Mutating a nanobody against an ACT domain-containing protein

The surface that the nanobody covered lay mostly on the beta strands of the target, an ACT domain-containing protein from Bacillota, and extended onto neighbouring loops. It offered aromatic and aliphatic side chains alongside polar, acidic and basic ones. All structures and outcomes described here were computed, and none was measured.

Target sequence: MVQQLSVFLQNKPGKLAALTRALAEGGIDIRALSIADTTDFGILRLLVSDTAKAKAILDAGNYAAGITGVTVVAVPDVPGGLARVLTLLADGGVDIEYMYSLIGRGEDRAYMVFRVSDEARLLALLEQDGLSTIADAQLGIR

Starting nanobody sequence: QVQLVESGGGLVQPGRSLRLSCAASGYNLKYADLAWYRQAPGKQRELVASILDENVTKYADSVKGRFTISRDNGKNTVYLQMNSLKPEDTAVYYCNVILRDYWGQGTQVTVSS

In silico complex, binder last:
């Protein structure tokens, strides 16, 4: 599992900019980012270069933030590559709670973050289809 | 078929406590983002508390320090512990799966002498 930061974000102008600036001032590089907005708040999900340091920076800024595990899958970066993976999961009965991409890579691979209902089943399905997961170190995450 | 069923509401005196439960069937709450909302007569529904699948919590200012949201994934249930209840907490309380249109029927909480 790869470590993800999840952060409650107020629905106010400039809050995301301030958060990302605080991370940048602490030397934190953002590898992936996703925002889900509700009427009442935003949910910001991040993969960062140094999870523990980023968490400390966010805590010092009085952000409500937590760390959890997510799965990163290397998907063929060709037409239909993602659709094939999503079909594999649907046929295998794996429910996706959310997903998002890492900022782009060359070498014909796209890295996709998954939070799923059954990780063991996800891993089994990926192995059957010759797909692999990616570890923190392979993403440059310390 | 997804169902959310709230329970634990009732009539209580000011200063007392209640614990609300929301049990889910047909949907696994373990990885879900969850919220409690409330609606008082003549008012808009308002967010009370939320908990992300990462167990990060956030509270409305009016309930912070008095209310606690939690989950028990083994029972597929989310809770709202409500301490130091006030008359202004009187409302129908609803649980919700955030960003999904899954809502319970609501449970009435009435705080009055």
């Amino acid at each position: 599992m790869v470590q993800q930061l999840s952060v409650f974000l107020q629905n106010k102008p400039g809050k995301l900019a301030a958060l990302t600036r605080a991370l940048a001032e602490g030397g934190i590089d953002i590898r992936a980012l996703s925002i889900a907005d509700t009427t009442d708040f935003g949910i910001l999900r991040l993969l960062v270069s140094d999870t523990a340091k980023a968490k400390a920076i966010l805590d010092a800024g009085n952000y409500a933030a937590g760390i959890t595990g997510v799965t990163v899958v290397a998907v063929p970066d060709v037409p239909g590559g993602l659709a094939r993976v999503l079909t594999l999961l649907a046929d295998g009965g794996v429910d996706i709670e959310y997903m998002y991409s890492l900022i782009g890579r060359g070498e014909d691979r796209a890295y996709m973050v998954f939070r799923v209902s059954d990780e063991a089943r996800l891993l089994a399905l990926l192995e059957q289809d010759g797909l692999s997961t990616i570890a923190d170190a392979q993403l440059g995450i310390r | 078929q997804v169902q959310l069923v709230e329970s634990g509401g009732g009539l209580v005196q000011p200063g007392r406590s209640l614990r609300l439960s929301c049990a889910a069937s047909g949907y696994n709450l373990k990885y879900a983002d969850l919220a409690w909302y409330r609606q008082a007569p003549g008012k808009q529904r308002e967010l009370v508390a939320s908990i992300l699948d990462e167990n990060v919590t956030k509270y409305a200012d009016s309930v912070k320090g008095r209310f606690t949201i939690s989950r028990d994934n083994g029972k597929n249930t989310v809770y709202l512990q409500m301490n130091s209840l006030k008359p202004e907490d009187t409302a129908v309380y609803y649980c919700n799966v955030i960003l999904r249109d899954y809502w319970g029927q609501g449970t009435q909480v009435t705080v009055s002498s």

Residues are numbered sequentially along each chain, without an antibody numbering scheme. In the starting model, the binder's CDR2 lay across the target's Phe8, Phe41 and Ile43, and its Asp33 formed a salt bridge with the target's Arg45. CDR1, CDR3 and the framework supplied further contacts. In each round a script mutated the incumbent, the best design so far, and the variant was compared with it.

Round 1. With lysine in place of Glu54 in CDR2, the binder was predicted to match the incumbent. The glutamate had hydrogen-bonded to the target's Gln4, Ser6 and Tyr98, packed against Ser6 and Thr68, and formed a salt bridge with Arg45. The lysine made no lasting contact. That so much could be lost without apparent cost suggested that these interactions contributed little net benefit in the starting design. Glu54 was retained.

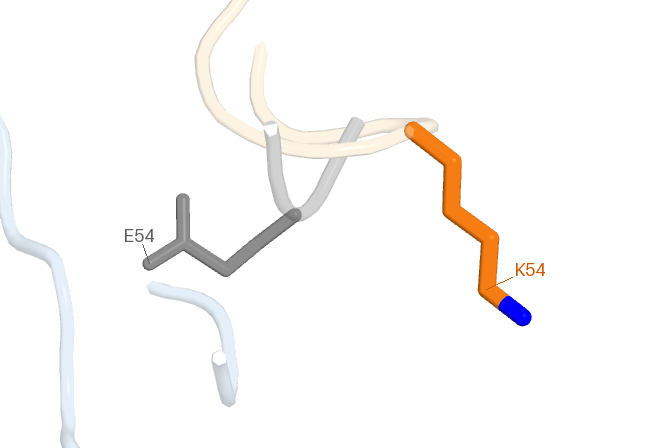
Lysine in place of Glu54, with the old binder laid onto the new pose and no target residue near enough to draw; close-ups show the old side chain in gray, the new in orange and target residues in blue. Only one of the repeated predictions is pictured each time, with dashes for its possible hydrogen bonds; a bond that most other predictions lack is treated as absent in the text.

Round 2. As far as predicted binding went, asparagine in place of Leu52 in CDR2, together with methionine in place of Ile98 in CDR3, was detrimental. Leu52 had packed against the target's Phe8 and Ile43, while Ile98 had only grazed Thr38, Phe41 and Ile43. The variant could not be placed reliably on the target. A polar amide is a poor partner for a hydrophobic patch, but either mutation could have been responsible, and both were discarded.

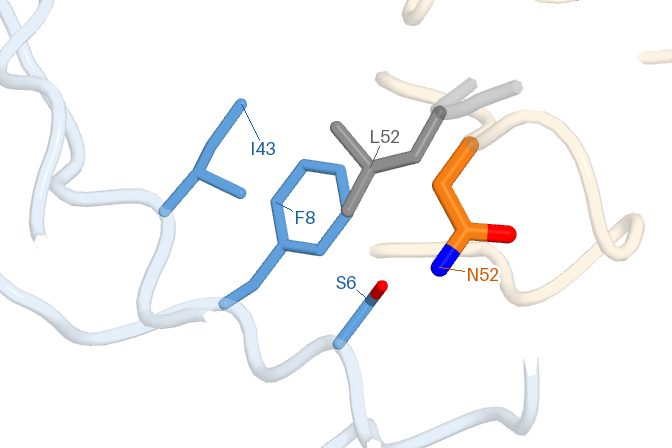
Asparagine in place of Leu52, with the target's Ser6, Phe8 and Ile43.

Round 3. Given aspartate in place of Leu29 in CDR1, the binder was expected to bind the target better. The leucine had made no consistent contact, whereas the aspartate packed against the target's Ser117 and formed a backbone-to-backbone hydrogen bond with it. The binder's Asp53 also gained a hydrogen bond to Ser6, a salt bridge with Arg45 and packing against Thr68. Meanwhile, its Tyr31 left the target's Val116 and Ser117, and its Glu54 lost the bond to Gln4. Since a backbone bond needs no particular side chain, the benefit may have come from a resettling of the loops. This variant became the incumbent.

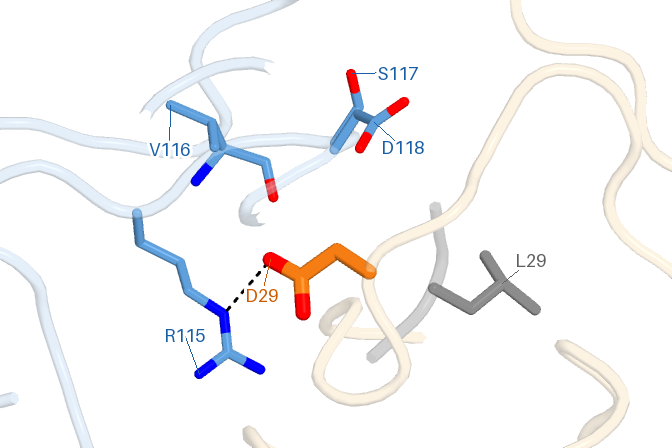
Aspartate in place of Leu29, with the old binder laid onto the new pose, beside the target's Arg115, Val116, Ser117 and Asp118.

Round 4. The predicted consequence of tyrosine in place of Leu99 in CDR3 was preserved binding. Leucine had packed against the target's Thr38. Tyrosine kept that contact, reached Ala36 and Ile43, and hydrogen-bonded to the backbone of Ala36, while the binder's Asp29 came to rest against the target's Glu97. The site evidently had room for a ring, but the extra contacts brought no clear advantage, and Leu99 stayed.

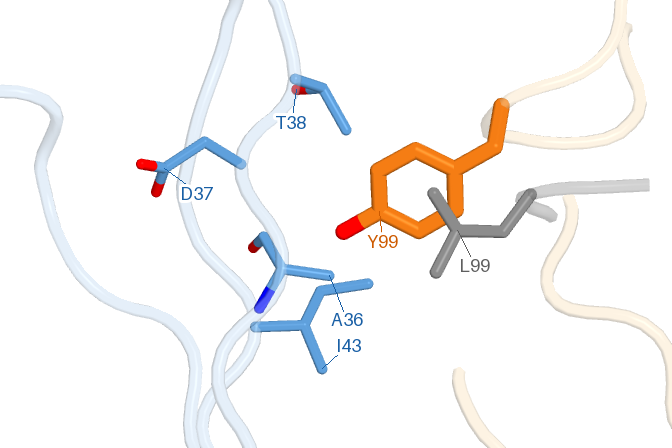
Tyrosine in place of Leu99, with the target's Ala36, Asp37, Thr38 and Ile43.

Round 5. With the incumbent as the baseline, isoleucine in place of Ala32 in CDR1 and phenylalanine in place of Ser50 in CDR2 left predicted affinity about level. Neither residue at position 32 held a contact, and Phe50 packed against the target's Phe8 and Phe41, as serine had. The binder's Leu52 and Val56 lost Phe8, and its Leu47 lost Asp40, while its Asp29, Lys30 and Asp53 gained contacts with Glu97, Glu119 and Ser6, respectively. The new ring may simply have displaced its neighbours from the aromatic patch. Neither mutation was kept.

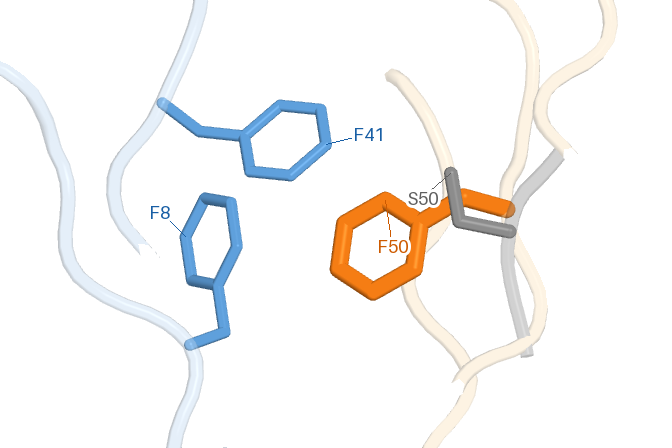
Phenylalanine in place of Ser50, with the target's Phe8 and Phe41.

Round 6. With leucine in place of Lys58 in CDR2 and lysine in place of Arg100 in CDR3, the binder was predicted to outbind the incumbent. Lys58 had packed against the target's Phe8, and the leucine reached both Phe8 and Phe41. Arg100 had formed salt bridges with the target's Asp95 and Glu97, whereas Lys100 held no contact. Better hydrophobic cover of the two rings was a plausible source of the gain, although neither mutation was tested alone. Both passed into the new incumbent.

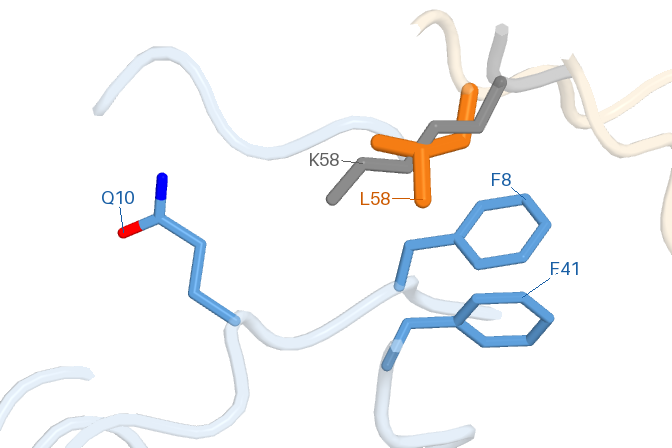
Leucine in place of Lys58, with the target's Phe8, Gln10 and Phe41.

Round 7. For modelled binding, leucine in place of Glu54 was detrimental. By this stage the glutamate only brushed the target's Ile67, Thr68 and Arg115, and the leucine brushed Arg115 alone. Such faint contacts explained little. Given that lysine had been tolerated earlier, the position may have suited a long, flexible, polar side chain better than a hydrophobic one. The incumbent stood.

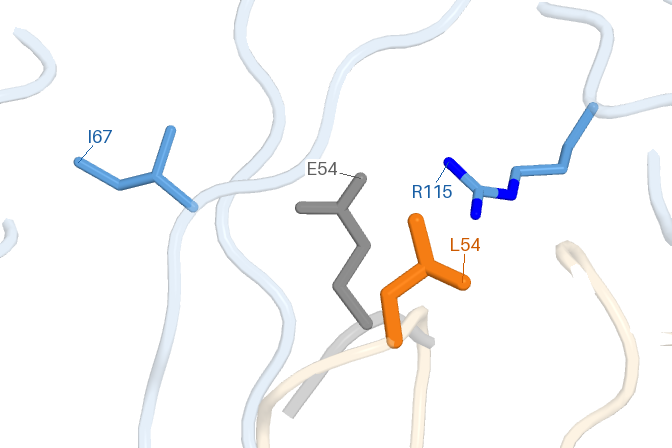
Leucine in place of Glu54, with the target's Ile67 and Arg115.

Round 8. Given aspartate in place of Leu52, the binder was expected to bind the target far worse. The leucine had packed against the target's Ser6, Phe8 and Ile43, and without it no dependable binding pose emerged. A carboxylate there would probably have had to shed water against a largely nonpolar surface. This single mutation, which was rejected, also made Asn52 a credible contributor to the decline in round 2.

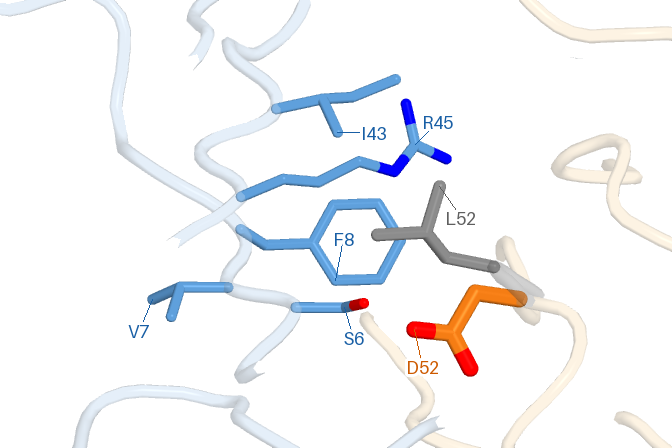
Aspartate in place of Leu52, with the variant laid onto the earlier design's pose, beside the target's Ser6, Val7, Phe8, Ile43 and Arg45.

Round 9. The predicted consequence of serine in place of Asp33 in CDR1, combined with aspartate in place of Glu54, was greatly weakened binding. Asp33 had formed a salt bridge with the target's Arg45, while Glu54 had made only glancing contacts. The variant's position on the target was uncertain. Neutral serine could not have replaced the charge pairing, but shortening the side chain at position 54 might also have mattered. Both mutations were dropped.

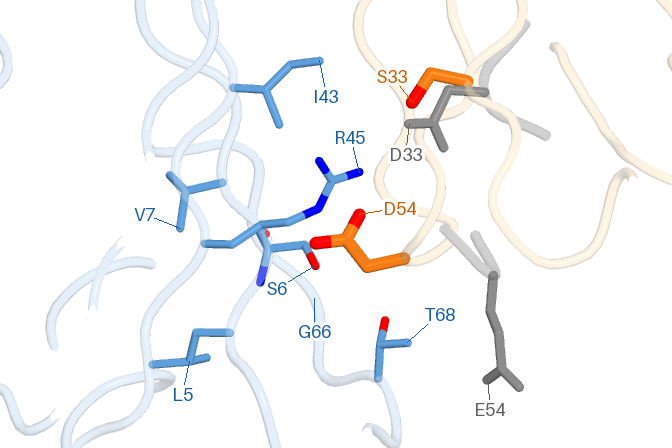
Serine in place of Asp33 and aspartate in place of Glu54, with the variant laid onto the earlier design's pose, near target residues including Ser6, Ile43, Arg45 and Thr68.

Round 10. Relative to the incumbent, tyrosine in place of Glu54 sharply lowered predicted affinity. The tyrosine kept none of the glutamate's light contacts, and the binder shifted on the target. Its Tyr27 gained packing against the target's Glu97 and Ser117, and its Asn28 a backbone bond to Ser117. However, its Asp53 lost hydrogen bonds to Ser6 and Tyr98 and the salt bridge with Arg45. The bulky ring seemed to have unsettled the neighbouring polar network, and Glu54 again remained.

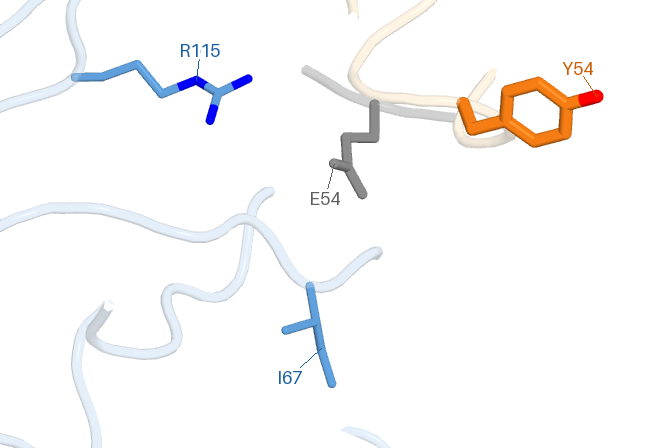
Tyrosine in place of Glu54, with the target's Ile67 and Arg115.

Round 11. With tyrosine in place of Leu52, the binder was predicted to underperform the incumbent. Tyrosine preserved the packing against the target's Ser6, Phe8 and Ile43 and added a hydrogen bond to Arg45. The binder's Lys30 and Leu99 also gained contacts with Glu97 and Ala36, respectively. Yet both Asp33 and Asp53 of the binder lost their salt bridges with Arg45. The longer side chain had apparently intruded on the charge pairing and offered a poorer substitute, so it was not adopted.

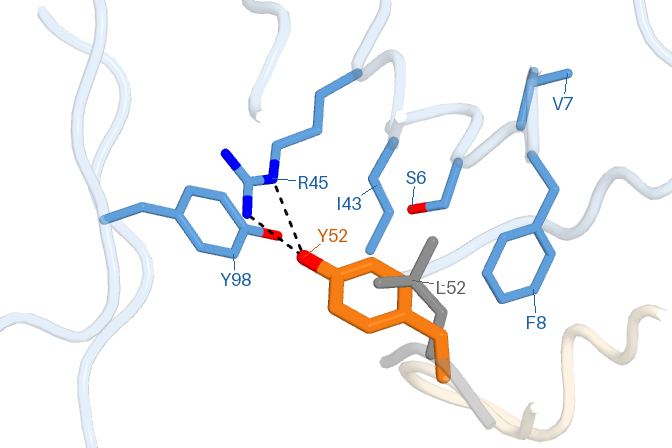
Tyrosine in place of Leu52, with the target's Ser6, Val7, Phe8, Ile43, Arg45 and Tyr98.

Round 12. As far as computed binding went, arginine in place of Tyr31 in CDR1 was neutral. The tyrosine had packed against the target's Arg115, and the arginine found no stable partner. The binder's Asn28 gained a hydrogen bond to the target's Asp118, though its Asp29 came close to that like charge. Its Asp53 traded packing on Thr68 for a hydrogen bond and lost its bonds to Ser6 and Arg45. These changes may have offset one another, and Tyr31 was retained.

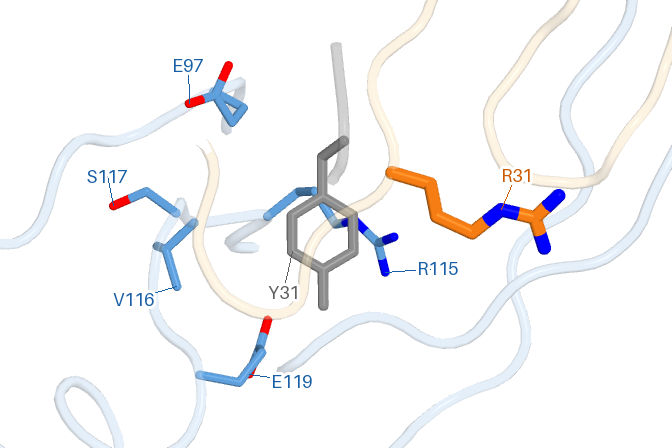
Arginine in place of Tyr31, with the target's Glu97, Arg115, Val116, Ser117 and Glu119.

Round 13. Given phenylalanine in place of Ile98, the binder was expected to bind much less well. The isoleucine had packed against the target's Phe41, and the ring touched both Phe41 and Ile43. The binder's Glu54 took over a salt bridge with Arg115 from Asp53, and its Leu99 reached Ala36. These contacts did not account for so large a decline, though the site may have needed a compact, branched shape. The mutation was rejected.

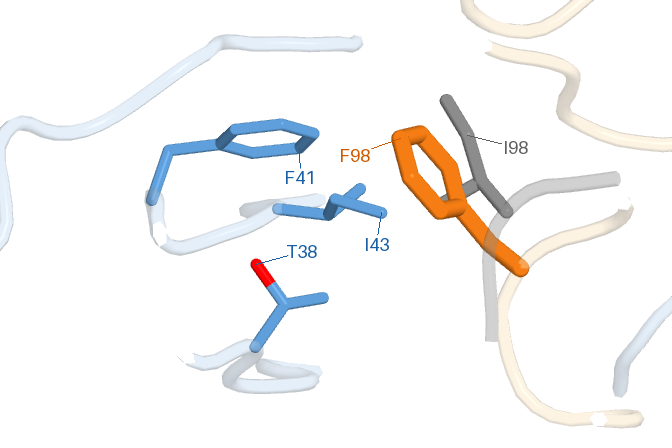
Phenylalanine in place of Ile98, with the target's Thr38, Phe41 and Ile43.

Round 14. The modelled consequence of arginine in place of Ile98 was severely weakened binding. Arginine kept the packing against the target's Phe41 and added a salt bridge with Asp40, as well as packing and a hydrogen bond with Thr38, which the binder's Leu99 no longer touched. As with phenylalanine, a larger side chain had made more contacts and fared much worse, again suggesting a constraint of size or shape. Ile98 stayed.

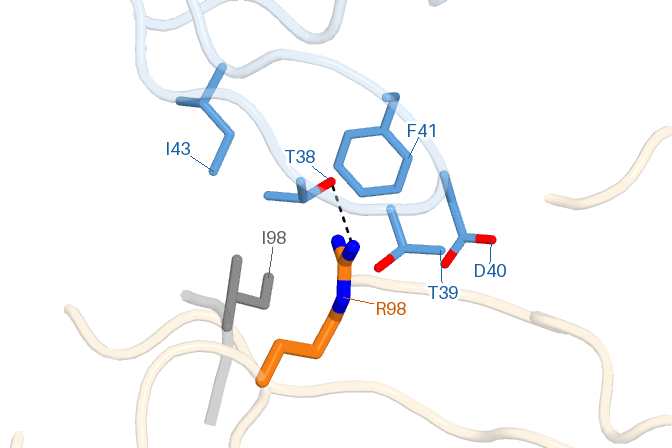
Arginine in place of Ile98, with the target's Thr38, Thr39, Asp40, Phe41 and Ile43.

Round 15. With the incumbent as the baseline, leucine in place of Ser50 and aspartate in place of Glu54 greatly lowered predicted affinity. Ser50 had packed against the target's Phe8 and Phe41, and Glu54 had lain at the margin of contact. No reliable complex was obtained. Position 50 had earlier accepted phenylalanine, and Asp54 was shared with round 9, so suspicion fell on the aspartate, although it was never tested alone. Neither mutation was carried forward.

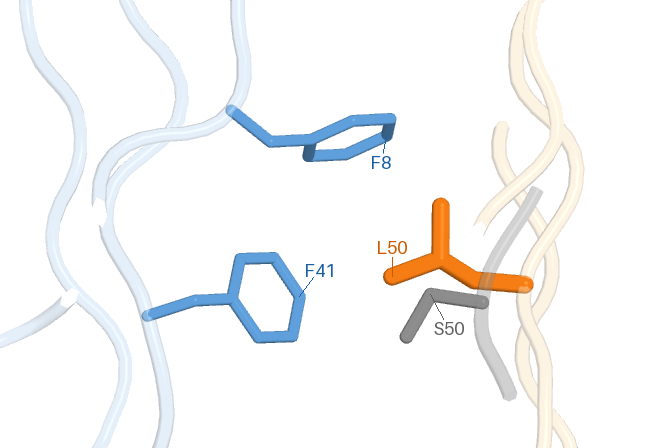
Leucine in place of Ser50, with the target's Phe8 and Phe41.

Round 16. With isoleucine in place of Leu52, the binder was predicted to outbind the incumbent. Isoleucine kept the packing against the target's Phe8 and Ile43 but gave up Ser6, and the binder's Asp53 lost its salt bridge with Arg115. The contacts alone did not explain the gain. Branching closer to the backbone may have fitted the hydrophobic patch better or steadied the loop. This variant became the incumbent.

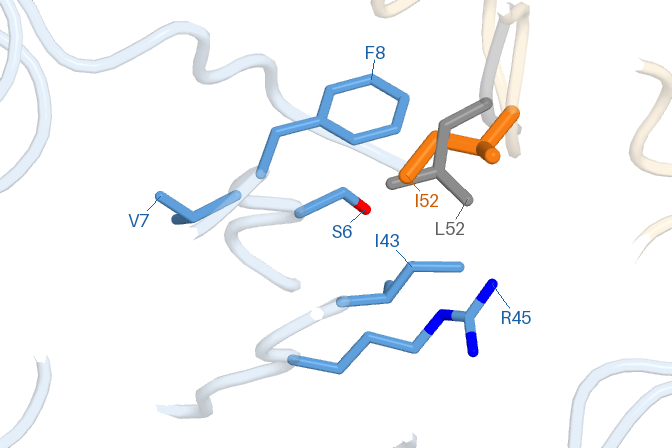
Isoleucine in place of Leu52, with the target's Ser6, Val7, Phe8, Ile43 and Arg45.

Round 17. For predicted binding, tyrosine in place of Asp33 was detrimental. The salt bridge with the target's Arg45 gave way to a hydrogen bond with it and packing against Ile43 and Arg45. The binder's Glu54 and Leu99 gained contacts with Thr68 and Ala36, respectively, but its Asp53 lost packing on Ser6 and its bonds to Arg45 and Tyr98. As in round 11, a tyrosine appeared to be a poor exchange for carboxylates around this arginine. Asp33 was kept.

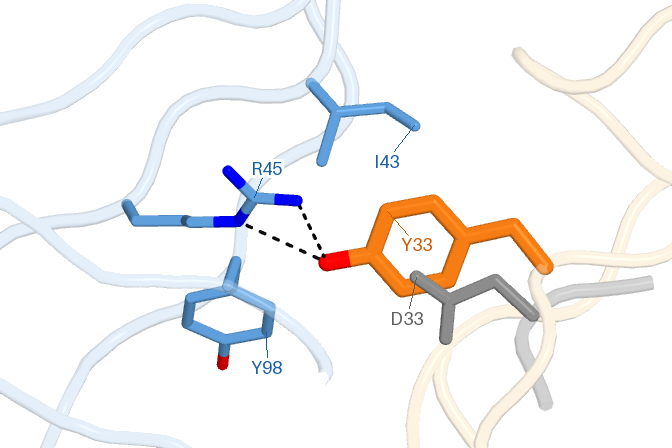
Tyrosine in place of Asp33, with the target's Ile43, Arg45 and Tyr98.

The best design overall was the incumbent from round 16, carrying aspartate in place of Leu29, isoleucine in place of Leu52, leucine in place of Lys58 and lysine in place of Arg100. It was predicted to bind far better than the starting nanobody, and its interface was modelled with confidence.

Final nanobody sequence: QVQLVESGGGLVQPGRSLRLSCAASGYNDKYADLAWYRQAPGKQRELVASIIDENVTLYADSVKGRFTISRDNGKNTVYLQMNSLKPEDTAVYYCNVILKDYWGQGTQVTVSS

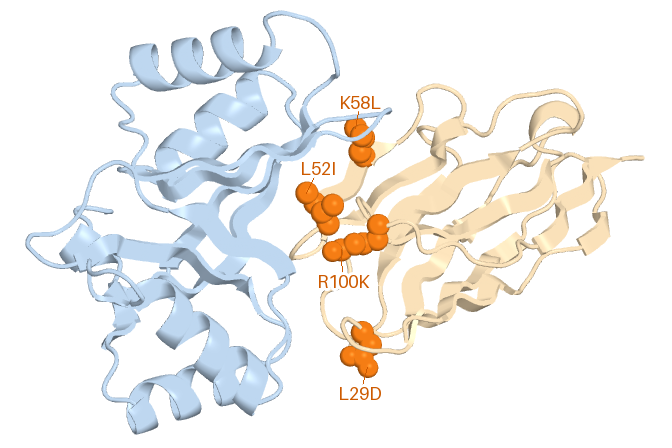
The whole final complex, with the target in pale blue, the binder in pale orange and the side chains that differ from the start as orange spheres.

The predictions favored a binder that covered the target's Phe8, Phe41 and Ile43 with modest hydrophobic side chains: isoleucine at positions 52 and 98 and, on the evidence of a paired mutation, leucine at 58. The binder's Leu47, Ser50 and Val56 completed this cover, and its Tyr37 hydrogen-bonded to the target's Asp40. Beside that patch, the models favored carboxylates facing the target's Arg45, supplied by Asp33 and Asp53. The latter, though never mutated, also bonded to the target's Gln4, Ser6 and Tyr98. Glutamate suited position 54, where it finally paired with the target's Arg115. Aspartate was preferred to leucine at 29, perhaps indirectly, since it held no steady contact in the final model, and positions 31 and 99 each tolerated a substitute.

The changes to avoid, according to the predictions, were aspartate or tyrosine at 52, phenylalanine or arginine at 98, tyrosine at 33, and leucine, tyrosine or possibly aspartate at 54. On this surface, additional contacts were no guarantee of better predicted binding, particularly when a larger side chain displaced both aspartates from the target's Arg45.